Designing a nanobody against a DUF1795 protein

How can a binder grip a surface where charged side chains sit among aromatic rings and strand backbone? Burying nonpolar surface is favorable, but every polar group stripped of water needs a new partner. Our target, a DUF1795 domain-containing protein from Alphaproteobacteria, poses this problem to a nanobody. All structures and binding outcomes here are computed predictions, not measurements.

Target sequence: MRSMLAPCIAALMGLATPTLADTPVTYTDSGKALFQFEVPDFWTLRVGGPREIEDSAVGDARGVARVMGMRPVTDDNVWIGFVSPTGVSSIEGGIRYLQDIDKFLVKDPQVSGSSKATIGGLPAQVIRGTGRRDGRGINFTATVIDLPGNRVAVAVAILRDGADPAYVNDLNDIFGSFRSAR

Starting nanobody: QLQLQESGPGLVKPSETLSLTCTVSGGSISSGFFDWGWIRQPPGKGLEWIGDIFFNVFTYYNPSLENRVTISVDTSKNQFSLKLSSVTAADTAVYYCARILGELRGRLVIDVRGQGTLVTVSS

Predicted complex (target, then binder):
Amino acid sequence: MRSMLAPCIAALMGLATPTLADTPVTYTDSGKALFQFEVPDFWTLRVGGPREIEDSAVGDARGVARVMGMRPVTDDNVWIGFVSPTGVSSIEGGIRYLQDIDKFLVKDPQVSGSSKATIGGLPAQVIRGTGRRDGRGINFTATVIDLPGNRVAVAVAILRDGADPAYVNDLNDIFGSFRSAR
Amino acid sequence: QLQLQESGPGLVKPSETLSLTCTVSGGSISSGFFDWGWIRQPPGKGLEWIGDIFFNVFTYYNPSLENRVTISVDTSKNQFSLKLSSVTAADTAVYYCARILGELRGRLVIDVRGQGTLVTVSS
């Protein structure tokens, strides 16, 4: 008499873990939606308008497009910002835009690598490097995403020494949720 | 221990510019990824966010005030400041400087705040 006790592998169904809802965000310019992403729970969001930048030591004024900034509530070692600069229509143009603003974000930037990517089904260029902020070492990842309508999205992620590696997963989730608005 | 202290005139005439300075001690205004900003509480009303500045360059202003507000940083003095132009009696409030983390679920998150200074707009 054969005993065929099939092993009961309790399939731990990979149910989506219950998450607090990520917050959907739409980047607009002059009333036109350009792209969307989701902000992870417990990350803050800052949304600014176009402003003149002044270097008070030099008195130099520069225009900056609207920037959406995000960081974890509990961690001051990681930040990411998104912008779609007006008049910038290509990945190459977005890279030039990054070169114009890098002195406000990162001192002594050194590019360590550059690669192509696809983000939200769109062509993208990812530029990685190191630099300093407040006299301390940082790692940066700059991403330029080609949008419909001759626009680009530019993102800069900055990680200081001591950033929790788990926040890299949150950054990846933000880019994983990224999509054009059209 | 990080501390913030407001300073400036307590009385301002209508149509003039309100000017306040926040002095930061126990930490550097340039360190980390924090916003430095101003909030106010008019008499008998709730807190109102005025604006803040990040990376010493990115300003975020309340849309209702943005035409009259300037926030700037002096890193050499470890200070940031508020200028609010063309004031009226409606600008009478207790003004607080703050270290701001941003908005979470539509609510402003402030992790350190000064004691506040009353500014009265009056002839």

Numbering runs sequentially along each chain, not by an antibody scheme. Mutations fall in the nanobody's binding loops, CDR1 to CDR3, and each variant is compared with the parent sequence, the best design so far.

1. Problem: What does G to L at position 102 in CDR3 do, when the starting nanobody has no reliable docking pose? Solution: Predicted affinity decreases. The variant cannot be placed reliably either, so contacts offer no explanation.

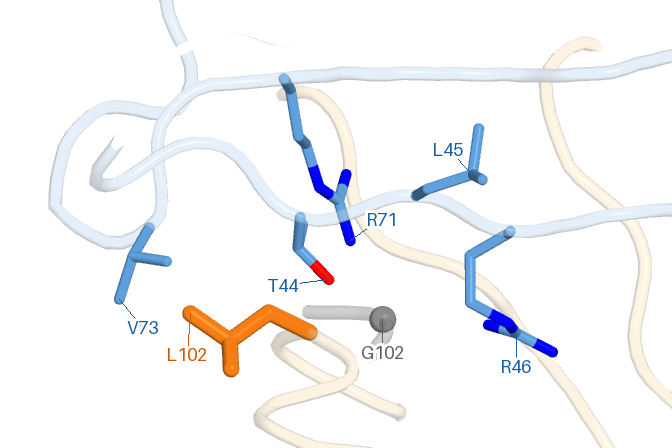
G to L at position 102, with the old residue gray, the new orange, and target residues including T44, L45 and R46 blue. In every panel, a dashed line is a polar contact in that particular model; only those that persist from model to model count as bonds in the text.

2. Problem: What about S to H at position 30, a CDR1 serine with no assignable partner? Solution: Predicted affinity is essentially unchanged, and the pose stays uncertain. Serine is kept.

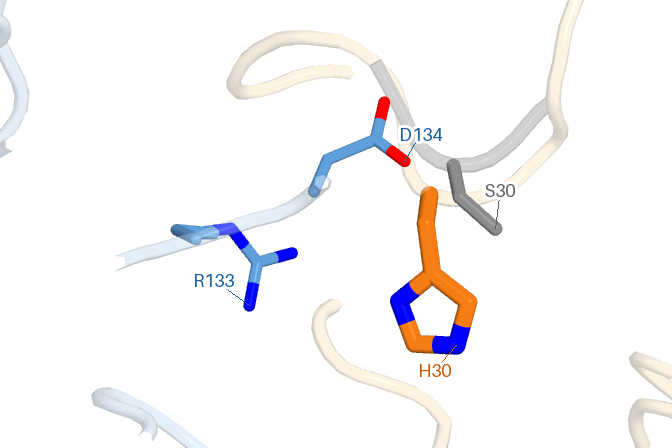
S to H at position 30, with target R133 and D134.

3. Problem: What follows F to I at position 33 in CDR1, replacing a ring whose contacts are unknown? Solution: Predicted affinity decreases. No pose emerges, but both residues are hydrophobic, so ring size or shape may matter.

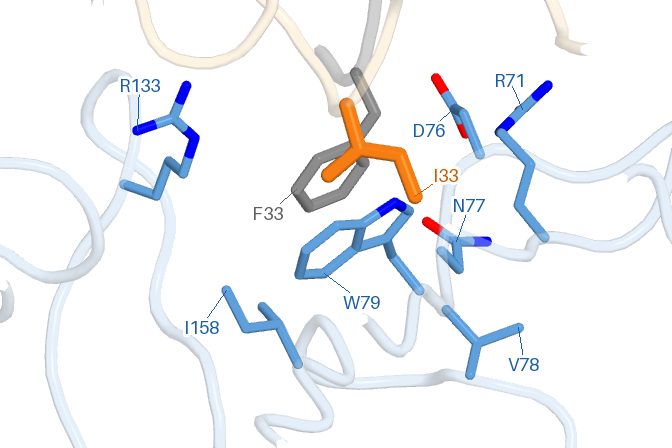
F to I at position 33, with target V78, W79 and I158.

4. Problem: Does S to R at position 30, putting a charge in place of that unplaced serine, matter? Solution: Predicted affinity holds about level. Docking remains unresolved, and the parent sequence stands.

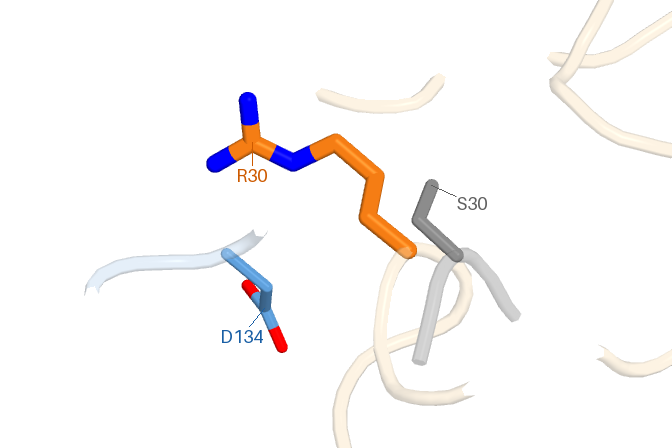
S to R at position 30, with target D134.

5. Problem: What if we combine F to I at position 33, D to E at position 35 (CDR1) and Y to S at position 60 (CDR2), all without known contacts? Solution: Predicted affinity decreases, with no dependable pose. I33 was unfavorable alone and may suffice to explain this.

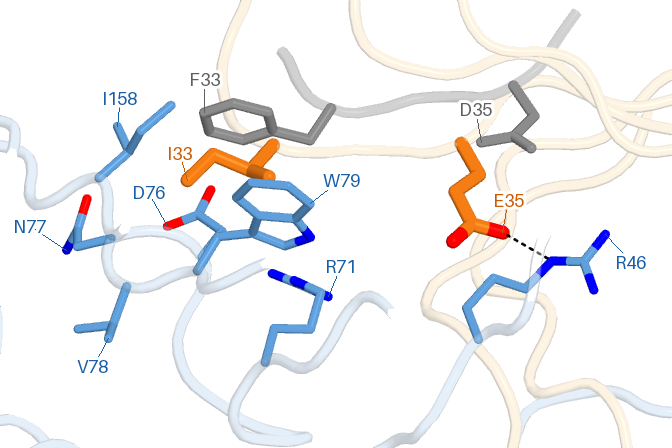
F to I at position 33 and D to E at position 35, with target R46 and W79.

6. Problem: How does E to I at position 103 fare, removing a CDR3 charge with no established partner? Solution: Predicted affinity decreases. The carboxylate may be useful, though the complex is too uncertain to show how.

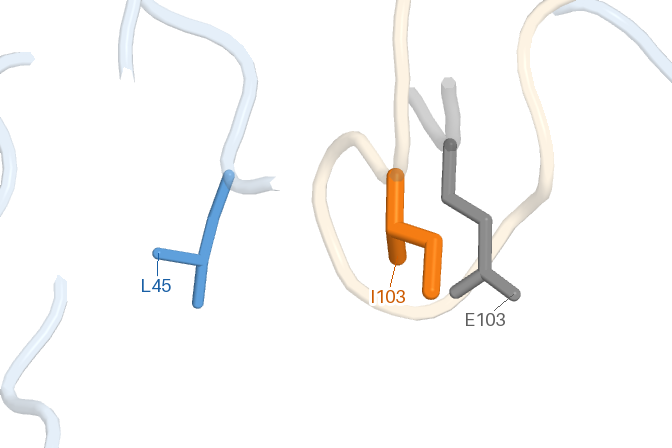
E to I at position 103, with target L45.

7. Problem: With contacts still undefined, what comes of F to I at position 33 plus, in CDR3, L to P at position 101 and L to V at position 104? Solution: The combination decreases predicted affinity. It yields no trustworthy pose, and I33 obscures any CDR3 effect.

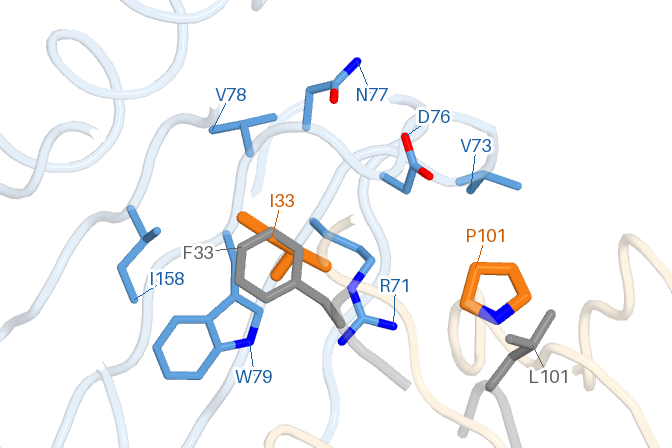
F to I at position 33 and L to P at position 101, with target V73 and W79.

8. Problem: What happens with D to N at position 35 and, in CDR2, N to F at position 56 and V to E at position 57, none with known partners? Solution: Predicted affinity increases, and this becomes the parent sequence. A defined pose appears: binder N35 rests against target R46, while E57 forms a salt bridge with target R62 and touches F104. Binder F56 has no consistent contact. The new pairings may anchor the nanobody, but no single mutation can be credited.

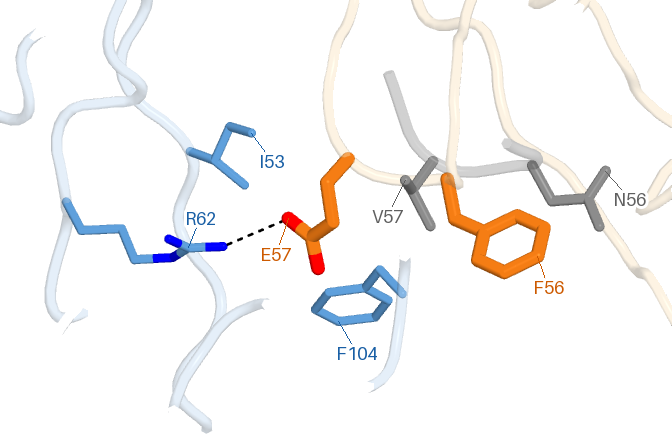
V to E at position 57 and N to F at position 56, with target I53, R62 and F104.

9. Problem: Binder F54 touches target W79, E103 pairs with target R46 and the L45 backbone, and R105 pairs with target D41. What follows F to W at position 54, E to L at position 103 and R to Y at position 105? Solution: Predicted affinity decreases sharply, and the pose becomes uncertain. Losing the salt bridges is a plausible cause, though the larger ring may contribute.

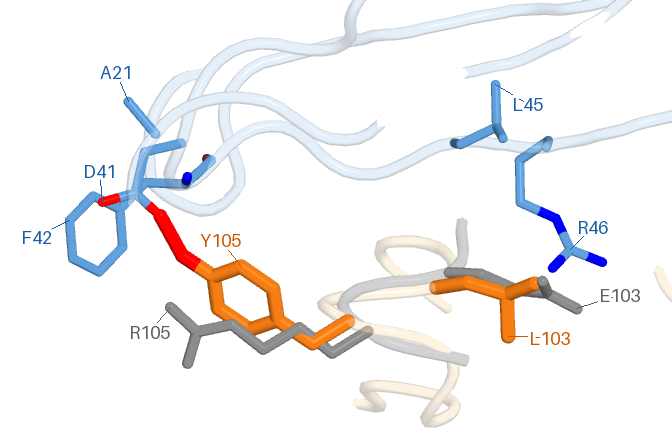
R to Y at position 105 and E to L at position 103, with target D41, L45 and R46.

10. Problem: Binder F33 nestles among target N77, V78, W79, R133, I158 and R160. What does F to K at position 33 do? Solution: It greatly decreases predicted affinity, leaving no reliable pose. Lysine probably fills this partly hydrophobic pocket poorly and brings positive charge near the arginines.

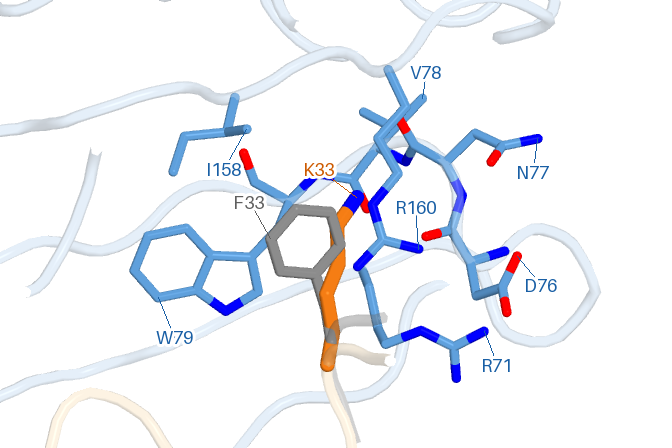
F to K at position 33, with target W79, I158 and R160.

11. Problem: Binder Y60 lies against target R46, V47 and G48 and hydrogen-bonds to the V67 backbone. How does Y to V at position 60 fare? Solution: Predicted affinity increases greatly, and valine is carried forward. It touches only target G48, but binder F54 shifts from target W79 to R46 and G48, and binder S30 gains a hydrogen bond to target D134. Binder G32 and N35 lose their contacts with target R133 and R46, respectively. Removing the bulky ring may let the loops settle better.

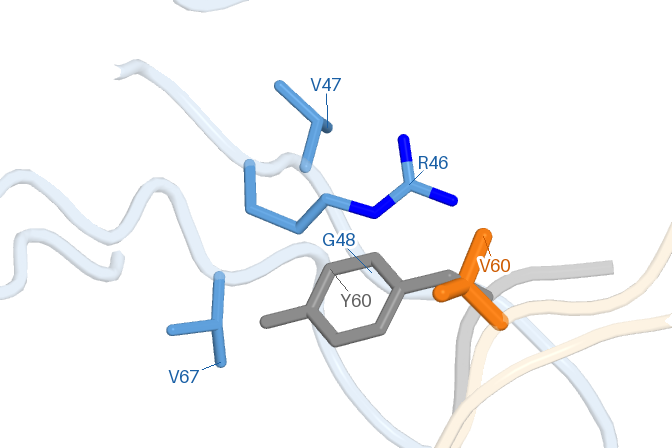
Y to V at position 60, with target R46, V47, G48 and V67.

12. Problem: Binder S28 and S30 hydrogen-bond to target D134, the S30 backbone bonds to target R133, and binder Y61 touches target R51. What about S to Y at position 28, S to I at position 30 and Y to F at position 61? Solution: Predicted affinity decreases steeply. Y28 and F61 make no lasting contact, I30 only grazes target R133 and D134, and packing shifts elsewhere. The small hydroxyl side chains probably suit the aspartate, although these mutations are not separated.

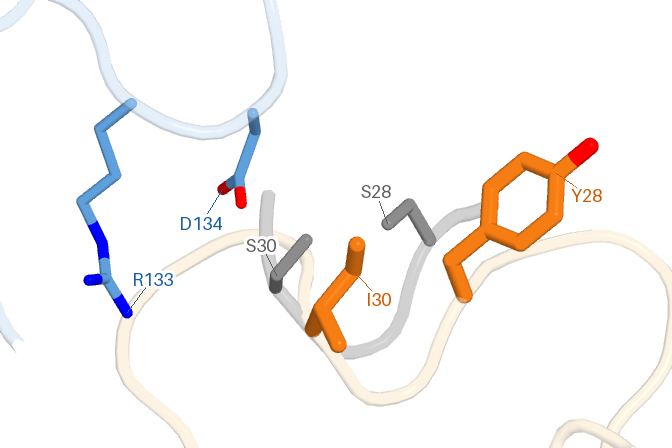
S to I at position 30 and S to Y at position 28, with target R133 and D134.

13. Problem: Binder F54 covers target R46 and G48, F58 covers target G48, G49, V64 and V67, and R105 pairs with target D41. What follows F to P at position 54, F to V at position 58 and R to Q at position 105? Solution: A large decrease in predicted affinity results, with no credible pose. Lost aromatic packing, a lost salt bridge or proline's backbone constraint could each be responsible.

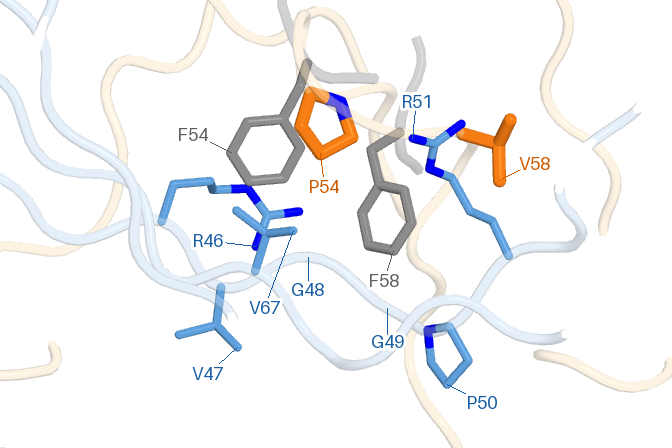
F to V at position 58 and F to P at position 54, with target R46, G48, G49 and V67.

14. Problem: Binder F34 contacts target R71 and D76, the L101 backbone bonds to target T44, and E103 holds target L45 and R46. What comes of F to S at position 34, L to K at position 101 and E to Y at position 103? Solution: Predicted affinity decreases strongly, and docking turns ambiguous. Every variant lacking E103 has fared worse, suggesting its salt bridge matters, but the other mutations may share the blame.

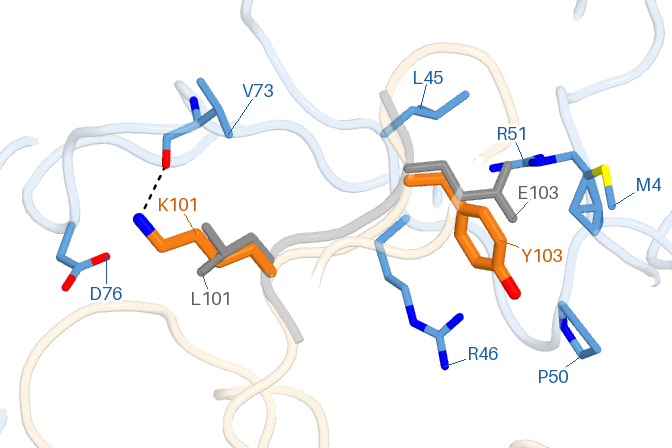
E to Y at position 103 and L to K at position 101, with target L45, R46 and D76.

15. Problem: Binder S31 in CDR1 touches target D134 and bonds through its backbone to R160. What does S to G at position 31 do? Solution: Predicted affinity increases, and glycine joins the parent sequence. The backbone bond survives, while the D134 contact goes and binder V60 leaves target G48. Contacts do not explain the gain; glycine may allow a more relaxed loop.

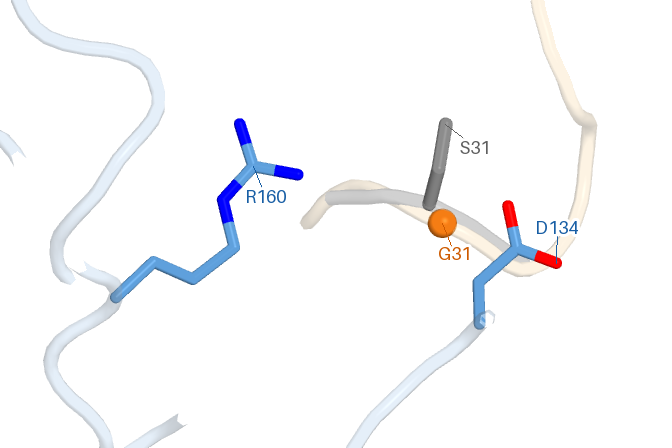
S to G at position 31, with target D134 and R160.

16. Problem: Binder L101 bonds to target T44 through its backbone. How does L to R at position 101 fare? Solution: Predicted affinity decreases sharply. Arginine keeps that bond and adds a hydrogen bond to the target V73 backbone and a salt bridge with D76, but lies close to target R71. Repulsion and the cost of shedding water may outweigh the new bonds.

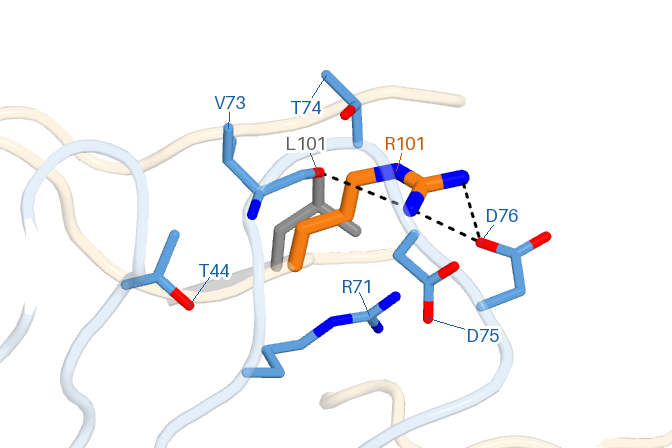
L to R at position 101, with target T44, R71, V73 and D76.

The best design is variant 15, with far higher predicted affinity than the start and a confidently modelled interface. It carries the new residues G31, N35, F56, E57 and V60.

Final sequence: QLQLQESGPGLVKPSETLSLTCTVSGGSISGGFFNWGWIRQPPGKGLEWIGDIFFFEFTVYNPSLENRVTISVDTSKNQFSLKLSSVTAADTAVYYCARILGELRGRLVIDVRGQGTLVTVSS

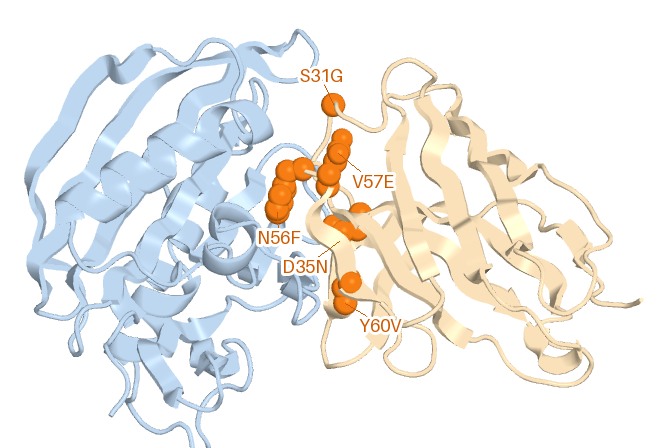
The final complex, with the target pale blue, the binder pale orange and side chains that differ from the start as orange spheres.

So what does this target want? The predictions favor an aromatic ring at binder position 33, against target V78, W79 and I158, where both isoleucine and lysine do worse. More rings extend the modelled interface: binder F34 meets target R71 and D76, F54 and F58 cover target R46 to P50, and F55 and F56 share target W79 and L105.

Around these rings, the predictions favor matched polar groups, though the evidence comes largely from modelled contacts and combined mutations. Binder S28 and S30 bond to target D134, acidic D52 and E103 pair with target R46, and basic R105 pairs with target D41. The backbones of binder T59, L101 and E103 bond to target G49, T44 and L45, respectively.

Finally, the predictions favor smaller residues at two binder positions, glycine at 31 and valine at 60, and argue against positive charge at 33 or 101, even where it adds bonds.